# Nanobody variants against a Moraxella DUF5666 protein

The target was a DUF5666 domain-containing protein from Moraxella, possibly a single domain of it.

Target sequence: MSVTNAPKPTEQATIDTAQPSKVAPSEPSVFVVYSTNRRAEGNAALYTGTLNAKNGCLYIDDLLIVVTGLYVDWQNEPFWIGNNHGEKFALGDKVSVGGSQSNYDGYLANNIINIPNCKAEKVWLTIGIDKSFL

Starting nanobody: QVQLVETGGGLVQPGGSLRLSCTASGYTISNYYSNWVRQAPGKGLEWLSGIFPGSLNALYVDSVKGRFTISRDNAKNTLYLQMNSLQPDDTAVYFCARAAEGPGKPDGLDYWGQGTQVTVSS

Predicted structure:
Amino acid sequence: MSVTNAPKPTEQATIDTAQPSKVAPSEPSVFVVYSTNRRAEGNAALYTGTLNAKNGCLYIDDLLIVVTGLYVDWQNEPFWIGNNHGEKFALGDKVSVGGSQSNYDGYLANNIINIPNCKAEKVWLTIGIDKSFL
Amino acid sequence: QVQLVETGGGLVQPGGSLRLSCTASGYTISNYYSNWVRQAPGKGLEWLSGIFPGSLNALYVDSVKGRFTISRDNAKNTLYLQMNSLQPDDTAVYFCARAAEGPGKPDGLDYWGQGTQVTVSS
């Protein structure tokens, strides 16, 4: 049970340059929660907010990001999340996500790949991501 | 006043194509997440596709990916849905709808068109 995007260390190897060594304190790994069966369903809403990490987990504002669609790619370390058009976003970026808000309940918990640290009352079921228009 | 008006529905044979149009007035369509939703006879609403504000990035439900294409003409303030390879299961009333700005909500969509009927039958 694996997601083709999550364990790709090739991008992580490109961090090793002489100039960033002074500005590169230990970067936390960011785990992106995702659905066990990714598909685009129920995605009529848009949310615009700021990507951030808490306890090694990805949020948009205070909503836990749960990737449910196939139009979202990501890398845990160095972290980025992006779309099929080659756009990549980092922590602190203001982005727009397509999808819907949901409660974190037992049904959701049984249908996602998560780690114990990634907790929230509410999540954003994310099928797509784009730059913030606003 | 915000208004959305769909046109382009009709009767088409299986395998055929239709292009739906949705003309917006009272606001600039490219500033909002725009969506196509359908309702088949006796069924609930099914989201089909959305296009991000200010961009060409589009999302699709799996059942129409590769057959349907959403697009937007900003100069005409109009949203389109090109539907190819239509099958009887695509028979429905098709609505365009605008997503509200802000935090996601279960409803998500604040303004709707009146709908246009698409019937796929021989």

All structures were computed, and each outcome came from comparing predicted interfaces, with nothing measured. Residues are numbered sequentially along each chain, not by an antibody scheme.

The starting nanobody lay across several target strands and nearby loops. Its CDR2 covered target Ile127 to Asp130, CDR1 met Ala44 to Leu46 and Phe133, and CDR3 reached Ala44 and Tyr47. From the framework, Trp47 rested on target Ala40, Asn43, Ala44 and Ile127.

## CDR2 and its surroundings

The first design changed binder Pro53 to Leu and Ser55 to Asn. The proline had rested on target Leu46 and Phe133, and the serine had hydrogen-bonded to Asp130. Predicted binding was far worse than for the start, with no reliable pose. Either change could have been responsible.

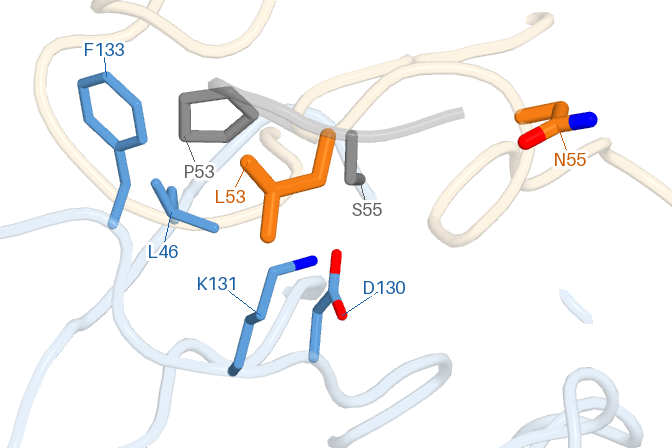
Pro53 to Leu and Ser55 to Asn on the earlier pose, with old side chains gray, new ones orange, and target Leu46, Asp130, Lys131 and Phe133 blue. The close-ups each come from a single predicted structure, whose polar contacts are dashed; the text goes by what most predictions agree on, which may be fewer bonds.

Next, binder Asn57 to Thr was paired with Leu59 to Tyr. Asn57 had touched target His85 and hydrogen-bonded to Glu87 and Asp130, while Leu59 had lain against Tyr71, Ile127 and Gly128. This design was also predicted to bind far worse and could not be placed confidently. Lost hydrogen bonds or crowding by tyrosine were both plausible.

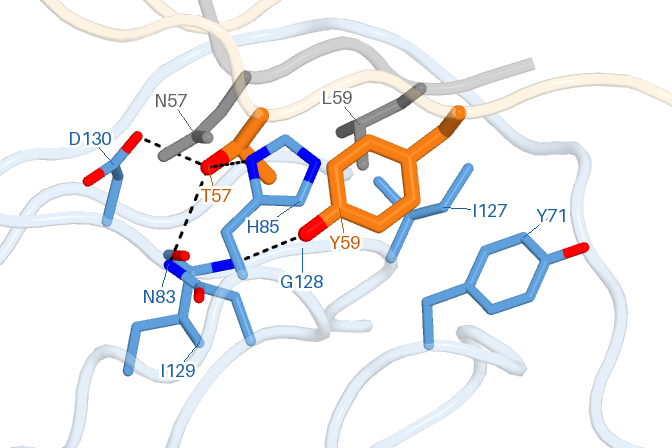
Asn57 to Thr and Leu59 to Tyr, near target Tyr71, His85, Ile127 and Asp130.

Binder Asn57 to Ser, alone, shortened the side chain facing target Glu87 and Asp130. Modelled binding fell far below that of the start, and the pose became uncertain. Serine may have been too short to make the amide's hydrogen bonds.

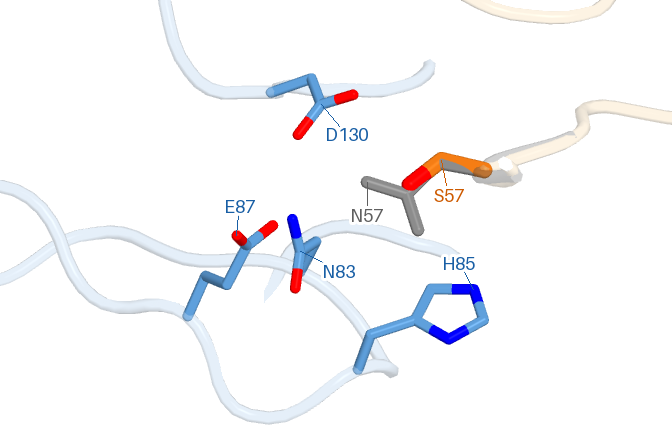
Asn57 to Ser on the earlier pose, with target His85, Glu87 and Asp130.

Another design combined binder Pro53 to Tyr, beside target Leu46 and Phe133, with Gly54 to Asp, where glycine had grazed Lys131 and Phe133. It was predicted to bind far worse. No dependable pose emerged, but replacing both proline and glycine could have distorted the CDR2 turn.

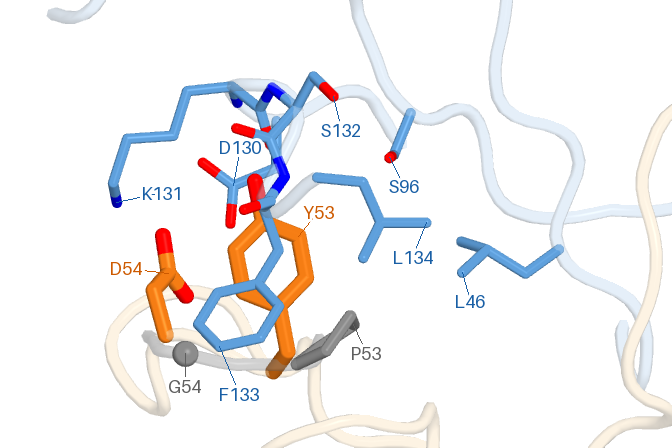
Pro53 to Tyr and Gly54 to Asp on the earlier pose, with target Leu46, Lys131 and Phe133.

## The aromatic residues beside target Leu46

In CDR1, binder Tyr33 to Val replaced a ring that had covered target Ala44, Ala45 and Leu46. The prediction was for much weaker binding than the start, without a settled placement. Valine probably could not span the same nonpolar patch.

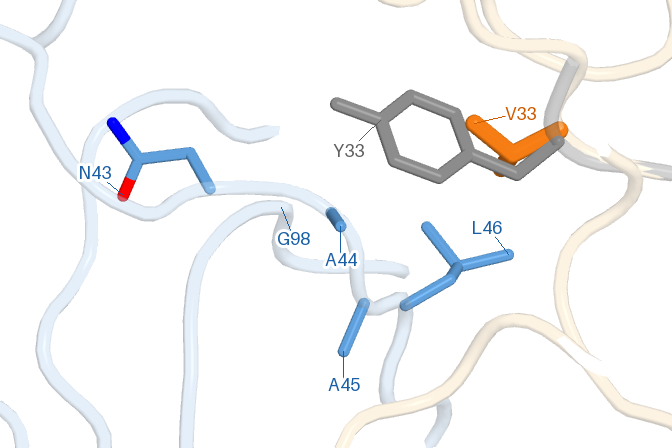
Tyr33 to Val on the earlier pose, with target Ala44, Ala45 and Leu46.

Binder Phe52 to His altered the ring lying on target Leu46, Ser96, Val97 and Gly128 to Asp130. Predicted binding dropped steeply, leaving no trustworthy contacts to inspect. A smaller, more polar ring likely suited this strand surface poorly.

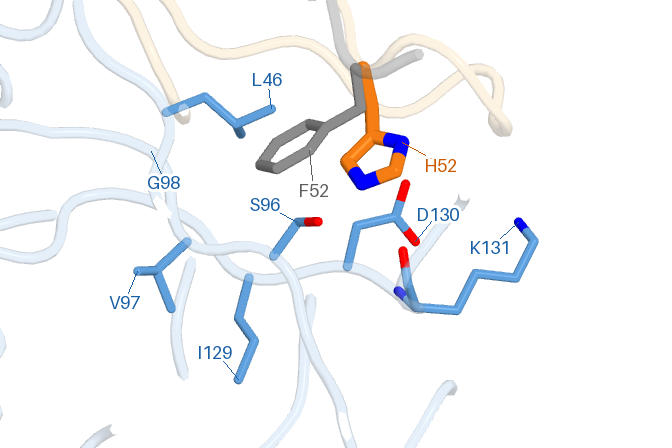
Phe52 to His on the earlier pose, with target Leu46, Ser96, Val97 and Asp130.

## CDR2 and CDR3 positions

Binder Asn57 to Gly removed the side chain that had met target His85, Glu87 and Asp130. The design was predicted to bind far worse than the start, and its pose was unresolved. Both the missing amide and a looser backbone may have contributed.

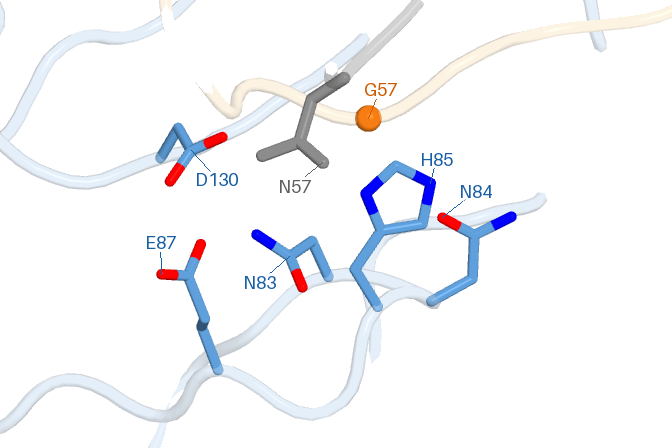
Asn57 to Gly, with target His85, Glu87 and Asp130.

Binder Ala58 to Pro came with Gly104 to Asp. The alanine had only brushed target Tyr71, and the glycine Tyr47 and Gln101. Expected binding was again far worse, with no reliable placement. Such light contacts did not explain the loss, though either change could have strained the backbone.

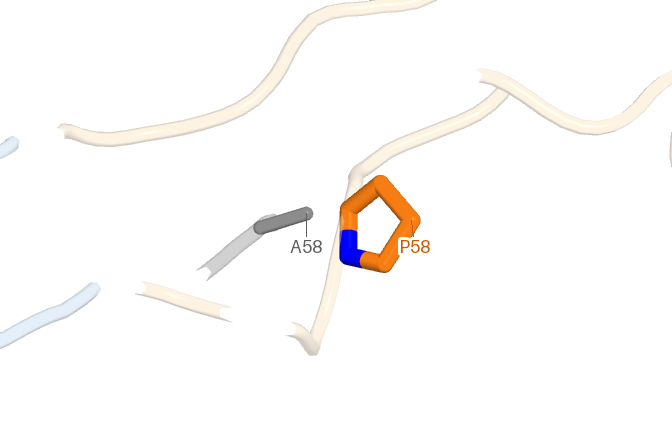
Ala58 to Pro, with no target residue near enough to be drawn.

In CDR3, binder Glu101 to Gln neutralized a side chain that had scarcely reached target Thr48 and Leu134. Predicted binding was essentially unchanged, so the start remained the best design so far. The glutamine leaned on target Leu46, and the charge seemed to matter little in this setting.

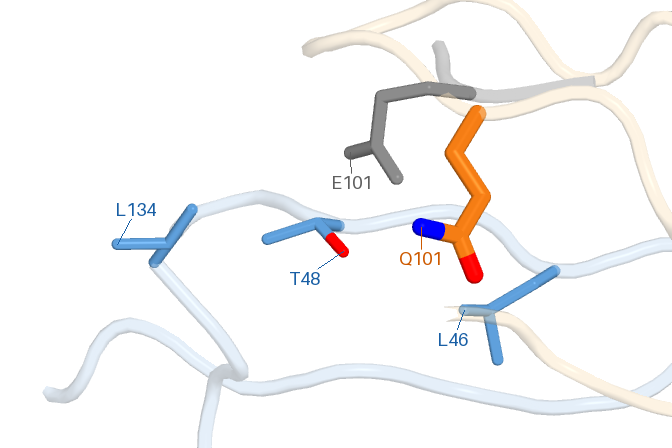
Glu101 to Gln, with target Leu46, Thr48 and Leu134.

Binder Ala99 to Val enlarged a residue in faint contact with target Ala44 and Leu46. This design was predicted to bind better and became the best design so far. Val99 packed against target Ala44 and Ala45, and binder Glu101 settled onto target Leu46. The added methyl groups probably filled a small gap.

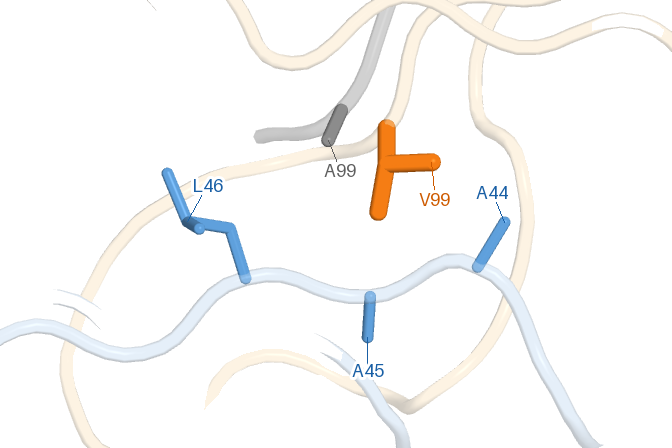
Ala99 to Val, with target Ala44, Ala45 and Leu46.

With Val99 carried forward, the next change was binder Asn57 to Lys. Here the asparagine had touched target Asp130 and hydrogen-bonded to His85 and the Ile129 backbone. Binding was predicted to be far worse, and no clear pose formed. Despite the nearby acid, a long, positive side chain apparently could not stand in for a compact amide.

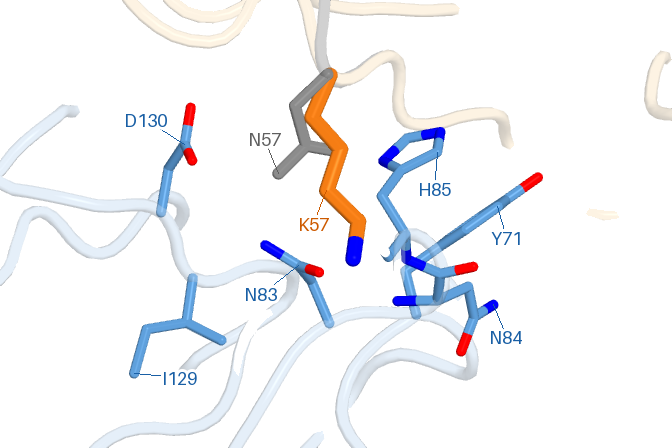
Asn57 to Lys on the earlier pose, with target His85, Ile129 and Asp130.

## CDR3 around target Tyr47

Binder Pro103 to Leu and Pro106 to Ile were made together on the Val99 design. Pro103 had rested on target Tyr47, and Pro106 had skimmed Ala45. Predicted binding improved, and both changes joined the best design so far. Leu103 met target Thr48 and Lys94, while Ile106 met Tyr47, Gln101 and Trp124. Elsewhere, binder Asn35, Phe52 and Pro53 lost their packing on target Ala44, Val97 and Leu46, respectively. Longer nonpolar side chains or a freer backbone may have outweighed those losses, but neither change could be credited alone.

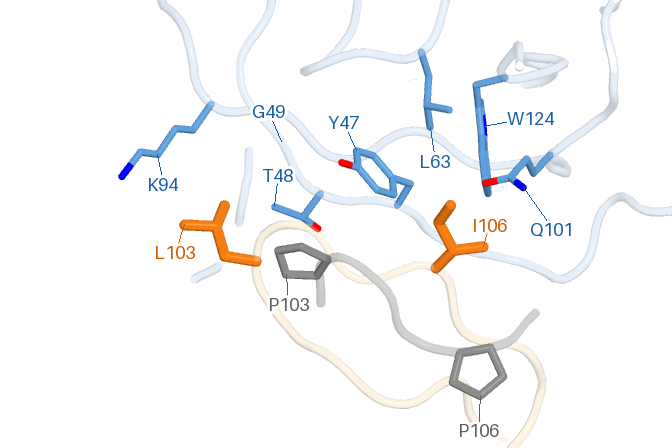
Pro103 to Leu and Pro106 to Ile, with the old binder laid onto the new pose, near target Tyr47, Thr48, Lys94, Gln101 and Trp124.

On that design, binder Lys105 to Trp replaced a residue lightly touching target Leu46, Tyr47 and Thr48. The result was far worse predicted binding and an uncertain pose. The bulky indole perhaps did not fit between loop and strand.

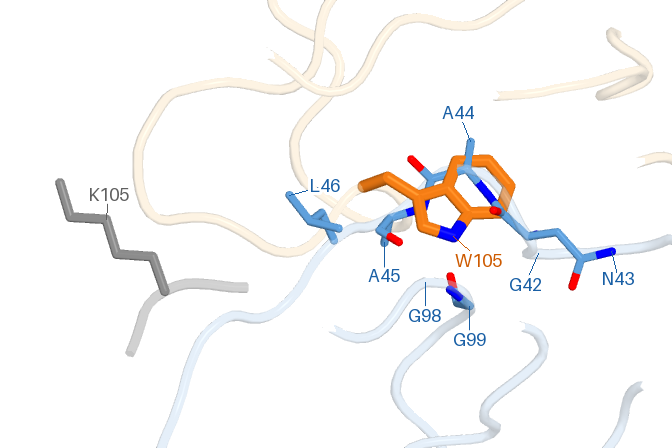
Lys105 to Trp on the earlier pose, with target Ala44, Ala45, Leu46 and Gly98.

## CDR2 beside target Asp130 and Phe133

Binder Pro53 to Gly was combined with Asn57 to Ser. The proline had contacted target Phe133, while the asparagine had touched His85 and Asp130 and hydrogen-bonded to the Ile129 backbone. This design was predicted to bind far worse than the best design so far and lacked a credible pose. A more flexible turn may have compounded the loss of the amide.

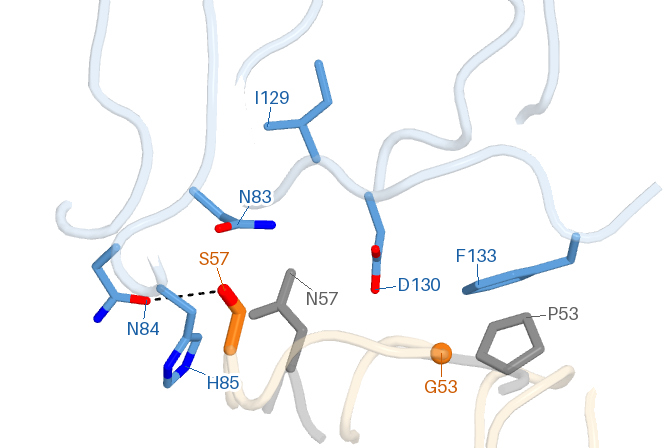
Pro53 to Gly and Asn57 to Ser, with target His85, Ile129, Asp130 and Phe133.

Binder Asn57 to Ser was then made alone on the best design so far, at the same contacts with target His85, Ile129 and Asp130. It was predicted to bind worse and was not kept. Serine only grazed target Asn83, Ile129 and Asp130, consistent with insufficient reach, although binder Tyr60 gained contact with target Tyr71. The loss was milder than with the pair, suggesting that Pro53 to Gly had done additional harm.

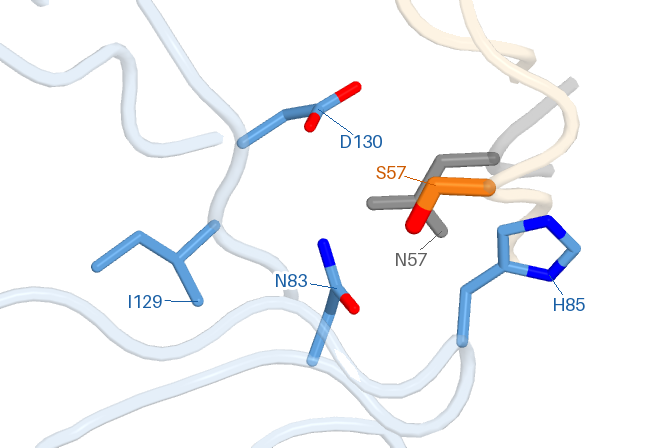
Asn57 to Ser, with target Asn83, His85, Ile129 and Asp130.

## CDR3 beside target Leu46

Binder Asp107 to Val replaced an acid in marginal contact with target Ala45 and Leu46. The design was predicted to bind far better than the best design so far, and the change was kept. Val107 formed a backbone-to-backbone hydrogen bond with target Leu46. New hydrogen bonds also linked the binder's Leu56 backbone to target His85, binder Asn57 to target Asp130, and binder Glu101 to target Ser132. Valine favors an extended backbone, so it may have aligned CDR3 with the target strand while removing a charge from nonpolar surroundings.

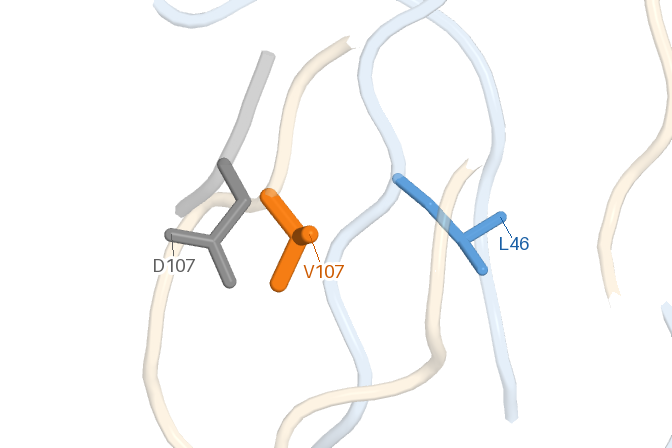
Asp107 to Val, with target Leu46.

## The whole interface

The best design overall carried Ala99 to Val, Pro103 to Leu, Pro106 to Ile and Asp107 to Val. It had a confidently modelled interface and was predicted to bind far better than the start.

Final sequence: QVQLVETGGGLVQPGGSLRLSCTASGYTISNYYSNWVRQAPGKGLEWLSGIFPGSLNALYVDSVKGRFTISRDNAKNTLYLQMNSLQPDDTAVYFCARVAEGLGKIVGLDYWGQGTQVTVSS

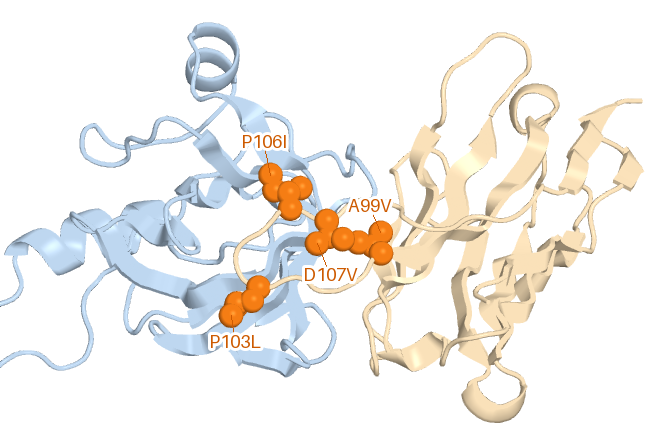
The final complex, with the target pale blue, the binder pale orange and side chains that differ from the start as orange spheres.

The predictions favored keeping the binder's aromatic Tyr33 and Phe52 against target Leu46 and the neighboring strands, Pro53 against target Phe133, and the Asn57 amide beside target His85, Ile129 and Asp130. Binder Ser55 also bonded to target Asp130, and binder Trp47 and Leu59 covered target Ile127, though none of these was changed alone.

In CDR3, they favored a compact valine at 99 over target Ala44, the nonpolar pair Leu103 and Ile106 toward target Lys94 and Trp124, and valine over aspartate at 107. In that arrangement, the backbones of binder Gly104 and Val107 paired with target Thr48 and Leu46. They argued against a small side chain at binder position 33, a polar ring at 52, tryptophan at 105, every replacement tried at 57, and the paired changes involving CDR2.